Client: A tryptophan sits in a loop of this site, beside strands bearing valines and charged residues. The target is an Immunity 53 family protein from the PVC group, and the binder is an antibody Fv.

Target: MEELKKLQKWYEDQCNGDWEHQYGVSINTLDNPGWTVMIDLNDTPLNNKQFETVAEGVGEKSIPESNNWIECKIENNQFVGVGGPDKLERIIEIFLNWANNTNL

Starting design: VH: EVQLVESGAEVKKPGSSVKVSCKASGGTFLVYTFSWVRQAPGQGLEWMGGIIFIFLTANYAQKFQGRVTITADRSTSTVYMELSGLRSEDTAVYYCARGSRISHPRWITLWGRGTLVTVSS VL: QSVLTQPPSASGTPGQRVTISCSGSSSFDERAHIYWYQQLPGTAPKLLIYRDNQRPSGVPDRFSGSKSGTSASLAISGLRSEDEADYYCATVDYREKANVFGGGTKLTVL

Consultant: That tryptophan is Trp69. Target residues go unprefixed, while H: and L: mark the antibody's heavy and light chains, each numbered sequentially. All structures and binding changes here are computed predictions, not measurements. Each design is compared with the baseline, the best so far.

Client: Is binding preserved in H:G27Y+H:I54W?

Consultant: No, predicted binding is greatly reduced. H:Gly27 only grazes Glu75 and Asn76, but H:Ile54 rests against Val58 and Trp69 and shares a backbone hydrogen bond with Gly59. The new design has no reliable placement. Tryptophan may be too bulky there, though either swap could be responsible.

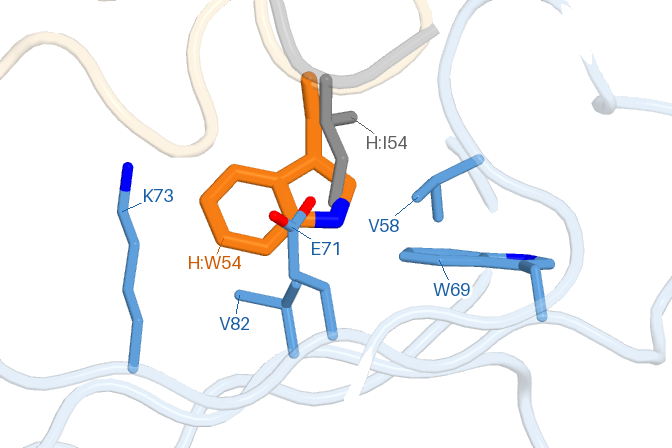
H:I54W near Val58, Trp69 and Val82, with the old side chain gray, the new one orange and target residues blue. In every panel, a dashed line is a polar contact in that particular model; a bond that most other predictions lack is treated as absent in the text.

Client: What does H:L30W+H:F55Y do to affinity?

Consultant: Predicted affinity decreases sharply. H:Leu30 lies along Glu71 and Lys73. H:Phe55 contacts Val58, Ser62 and Trp69, and its backbone hydrogen-bonds to Ser62. Both swaps enlarge a contacting side chain, so crowding is plausible, but the resulting complex is too uncertain to show it.

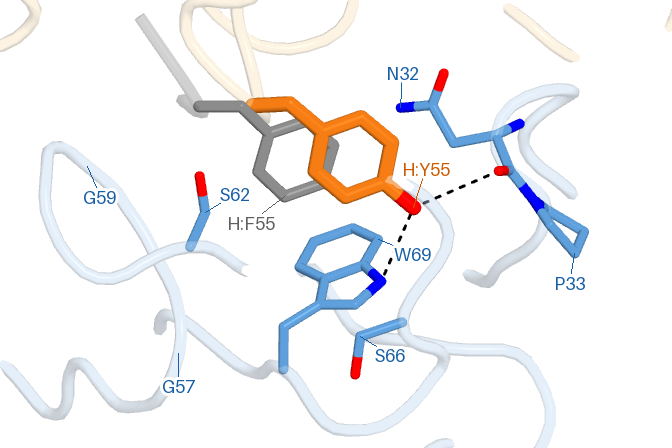
H:F55Y with Asn32, Ser62 and Trp69 of the target.

Client: Is H:F55Y+H:I102T a stronger binder than the baseline, or a weaker one?

Consultant: A much weaker one, by prediction. Tyrosine again adds a hydroxyl to the ring beside Trp69, while threonine replaces an isoleucine touching the target's Leu30 and Asn32. Added polarity may spoil either patch, though no dependable new contacts are available to check.

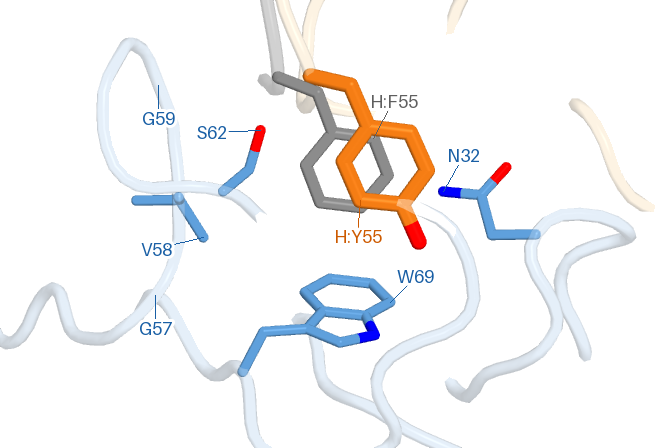
H:F55Y near Val58, Gly59, Ser62 and Trp69.

Client: Tag H:I54P as better, worse or a tie.

Consultant: Far worse, as modelled, with no settled binding arrangement. This single swap shows that the position is sensitive. Proline restricts the backbone and lacks an amide hydrogen, so it could disrupt the pairing with Gly59 as well as surrender isoleucine's reach toward Val58 and Trp69.

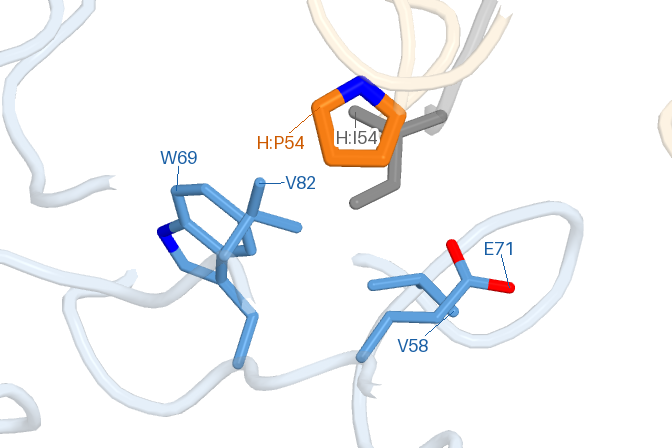
H:I54P beside Val58, Trp69, Glu71 and Val82.

Client: Does H:F55T+H:L56I bind more tightly or more loosely?

Consultant: More loosely, the prediction says. Threonine removes the ring that meets Trp69, and isoleucine moves the branch point of H:Leu56, which leans on Gly59. Lost aromatic packing is a reasonable suspect, but the swaps come together and their new contacts are unresolved.

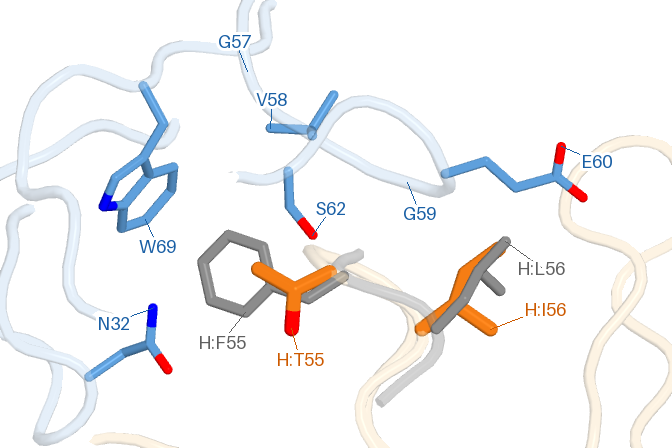
H:F55T+H:L56I with Val58, Gly59, Ser62 and Trp69.

Client: Does binding survive H:L30K?

Consultant: It is predicted to fall steeply, and the antibody is no longer placed reliably. Leucine's neighbours Glu71 and Lys73 are charged, but their hydrocarbon stems can support nonpolar packing. Lysine could in principle pair with Glu71; poorer packing or repulsion from Lys73 may outweigh that.

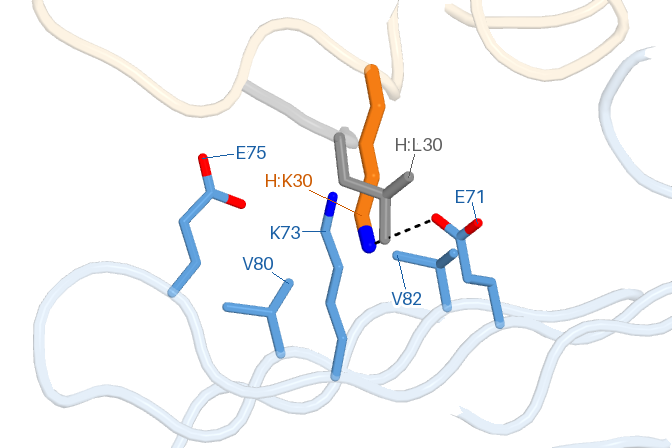
H:L30K among Glu71, Lys73, Glu75 and Val82.

Client: Evaluate the effect of H:V31I+H:P105S on affinity.

Consultant: Predicted affinity increases, and both swaps enter the baseline. H:Val31 touches Met38 and Val82, whereas H:Ile31 touches Thr36 and Val82. Neither proline nor serine at H:105 keeps a steady target contact, but nearby, packing against Asp31 passes from H:Ser103 to H:His104. The extra carbon may fit the strands better, or serine may relax its loop; the credit can't be divided.

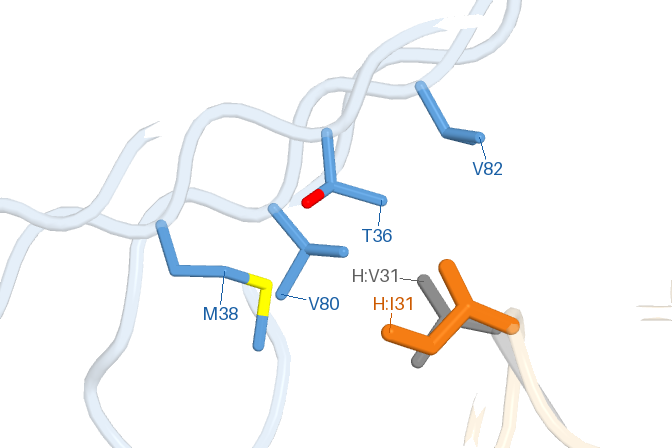
H:V31I with Thr36, Met38, Val80 and Val82.

Client: Which describes H:I31T+H:I102K, stronger or weaker?

Consultant: A far weaker binder is predicted. In the baseline, H:Ile31 meets Thr36 and Val82, and H:Ile102 now sits against Asp31. Lysine might seem a good partner for that aspartate, yet no credible complex emerges. Each swap trades away a nonpolar side chain, which may be the cost.

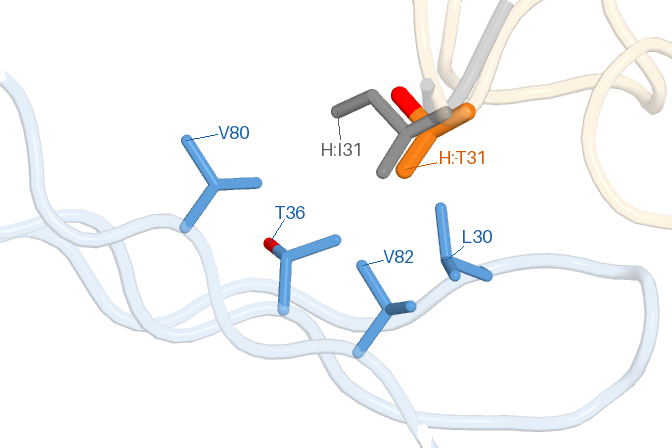
H:I31T near the target's Leu30, Thr36, Val80 and Val82.

Client: Better, worse or tie for H:S103N+H:R106H?

Consultant: A predicted tie, so the baseline stays. H:Ser103 just brushes Asp31 and Asn32, while H:Arg106 forms a salt bridge with Asp31. The new asparagine and histidine each touch Asp31 and hydrogen-bond to it. Those bonds may compensate for the lost charge pair.

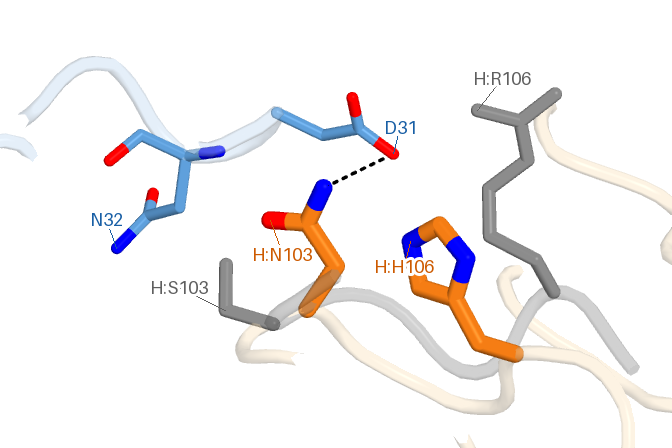
H:S103N+H:R106H beside Asp31 and Asn32.

Client: Tell me whether H:F55N binds more tightly or more loosely.

Consultant: More loosely, as computed. H:Phe55 here nestles against Asn32, Ser62 and Trp69, with its backbone bonded to Ser62. Asparagine merely skims Asn32, Gly59 and Ser62. H:Ile31 also loses Val82, and H:Ile54 loses Val58, suggesting that the ring helps seat the surrounding interface besides covering Trp69.

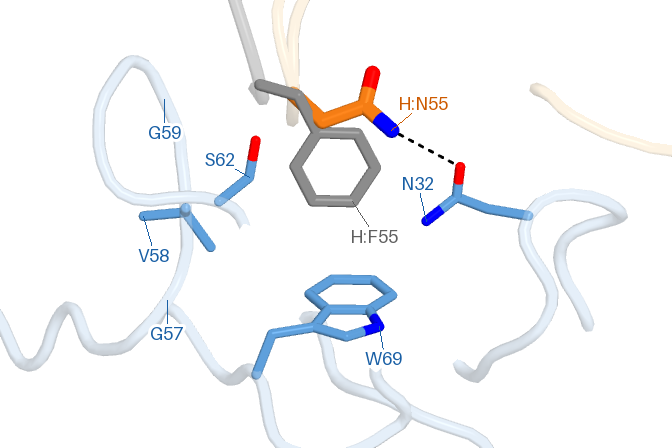
H:F55N with Asn32, Val58, Gly59, Ser62 and Trp69.

Client: Is binding preserved with H:L30M+H:F55V?

Consultant: No, a large drop is expected. Flexible methionine replaces a leucine fitted against Glu71, Lys73 and Val82, and short valine replaces the ring beside Trp69. The new geometry is uncertain, but simply keeping both positions hydrophobic appears insufficient.

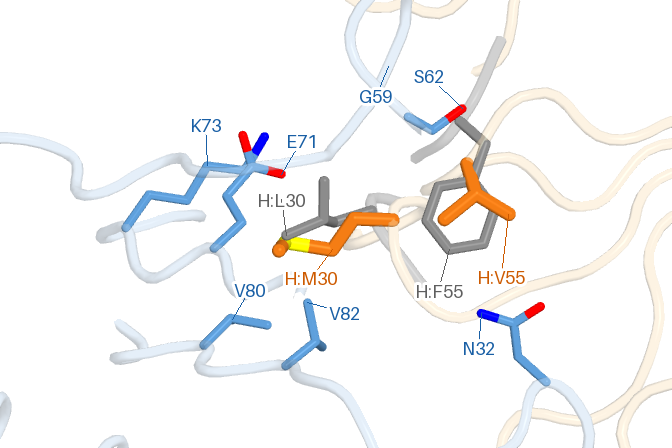
H:L30M+H:F55V with Asn32, Ser62, Glu71, Lys73 and Val82.

Client: How does H:G26A+H:F55V affect affinity?

Consultant: Computed affinity decreases greatly, again without a trustworthy structure. H:Gly26 has only a glancing contact with Asn76, so suspicion falls on valine, which probably cannot span Asn32, Ser62 and Trp69. Still, alanine could hinder a backbone turn that glycine allows.

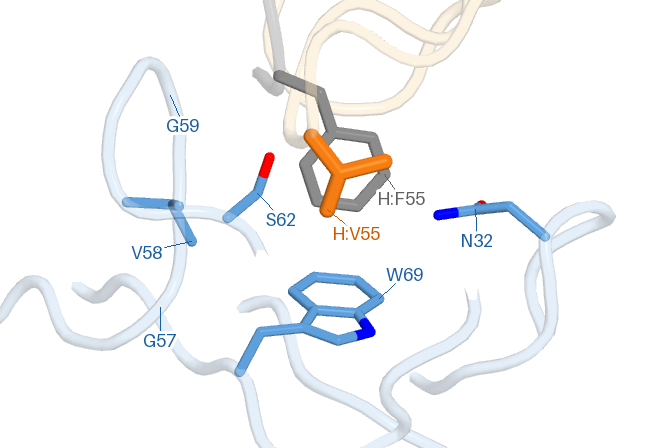
H:F55V near Asn32, Val58, Ser62 and Trp69.

Client: Is H:R101L stronger or weaker than the baseline?

Consultant: Stronger, by prediction, and it becomes the baseline. Arginine hardly reaches the target's Asn28 and Leu30. Leucine settles against that Leu30 and makes a backbone-to-backbone hydrogen bond with Asp31. The H:Ser103 backbone also pairs with that of Thr29, H:Ile102 gains Asn28, and H:Leu30 gains Val80, although H:Ile31 loses Val82 and H:His104 loses Asp31. Matching leucine with leucine may draw the loop close enough for the backbones to pair.

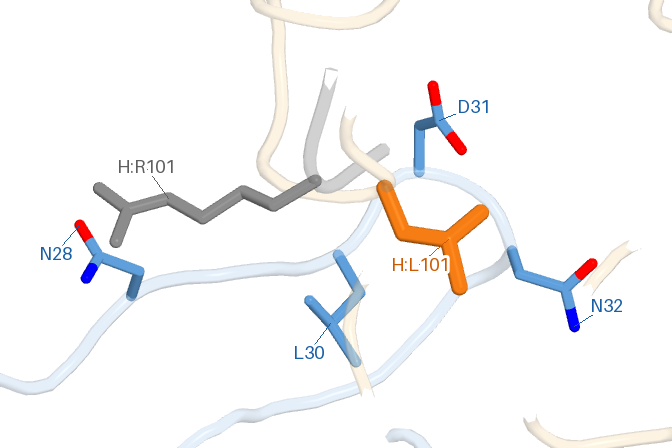
H:R101L with the target's Asn28, Leu30, Asp31 and Asn32.

Client: Which tag fits H:I54F+H:S103G: better, worse or tie?

Consultant: Worse, by a wide predicted margin. Phenylalanine keeps isoleucine's Gly59 bond and Trp69 contact but loses Val58 and Val82. Glycine keeps the backbone pairing with Thr29 and adds pairing with Asp31, but gives up serine's side-chain bonds to Thr29. Either loss could matter, though a poor fit at H:54 would agree with the tryptophan and proline designs.

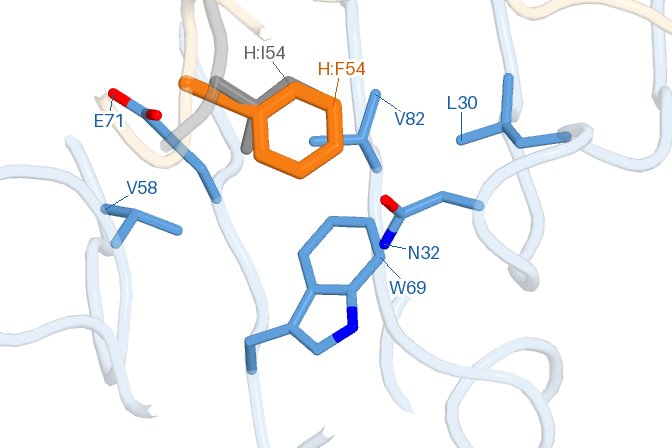
H:I54F among Val58, Trp69, Glu71 and Val82.

Client: Does H:T57L hold the target more tightly or more loosely?

Consultant: Neither; it is predicted to bind about as well, and threonine stays. H:Thr57 scarcely meets Ser62, and leucine makes no lasting contact, so the position probably lies at the margin of the interface.

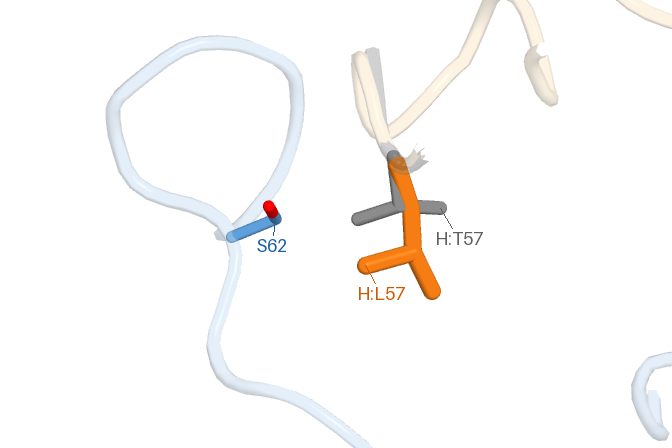
H:T57L and the target's Ser62.

Client: Is binding preserved in H:F29S+H:W107Y?

Consultant: Preserved and improved, in the prediction, so both swaps are kept. H:Phe29 hydrogen-bonds to Glu75 through its backbone, whereas serine uses its side chain, a hydroxyl well suited to a carboxylate. Neither aromatic residue at H:107 holds a steady target contact. H:Phe55 gains Val58, while H:Thr28 loses Glu75, H:Leu30 loses Val80 and H:Ile31 loses Thr36. These mixed changes don't fully explain the gain, and neither swap is tested alone.

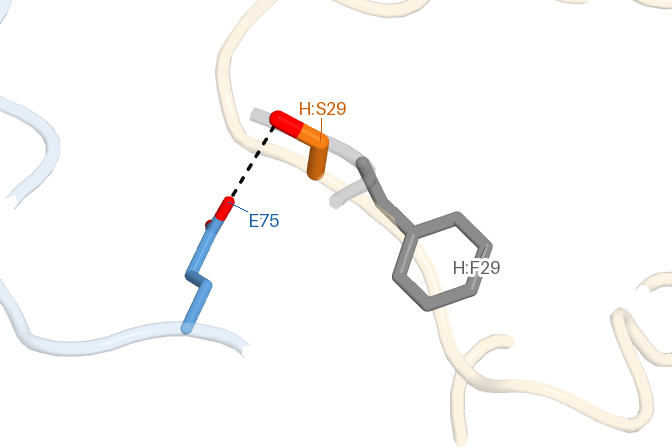
H:F29S and the target's Glu75.

Client: Which design is best overall?

Consultant: The one carrying H:F29S+H:V31I+H:R101L+H:P105S+H:W107Y. It has a confidently modelled interface and is predicted to bind far better than the start.

Final design: VH: EVQLVESGAEVKKPGSSVKVSCKASGGTSLIYTFSWVRQAPGQGLEWMGGIIFIFLTANYAQKFQGRVTITADRSTSTVYMELSGLRSEDTAVYYCARGSLISHSRYITLWGRGTLVTVSS VL: QSVLTQPPSASGTPGQRVTISCSGSSSFDERAHIYWYQQLPGTAPKLLIYRDNQRPSGVPDRFSGSKSGTSASLAISGLRSEDEADYYCATVDYREKANVFGGGTKLTVL

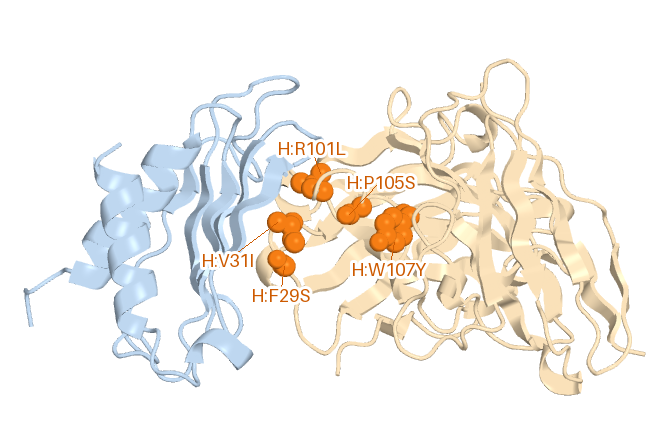
The whole final complex, with the target pale blue, the binder pale orange and side chains that differ from the start as orange spheres.

Client: What does this target want from a binder?

Consultant: The predictions favor closely fitted nonpolar side chains bordered by hydrogen bonds, almost all from the heavy chain. Around Trp69 and Val58, they prefer isoleucine at H:54 and phenylalanine at H:55, with backbone bonds to Gly59 and Ser62. Across the strands, the best design places H:Leu30 against Glu71, Lys73 and Val82, and H:Ile31 against Met38. Beside them, H:Ser29 bonds to Glu75 and H:Arg74 forms a salt bridge with Glu71.

At the target's Leu30, leucine is favored over arginine at H:101, with backbone pairing to Thr29 and Asp31 and with H:Ile102 against Asn28. Asp31 also takes a salt bridge from H:Arg106 and contact from L:Tyr94, though hydrogen-bonding partners appear able to replace the charge.

The predictions argue against proline at H:54, lysine at H:30 and asparagine at H:55. Paired swaps also warn, less directly, against aromatics at H:54, tyrosine or small residues at H:55, tryptophan or methionine at H:30, and polar residues at H:31 and H:102.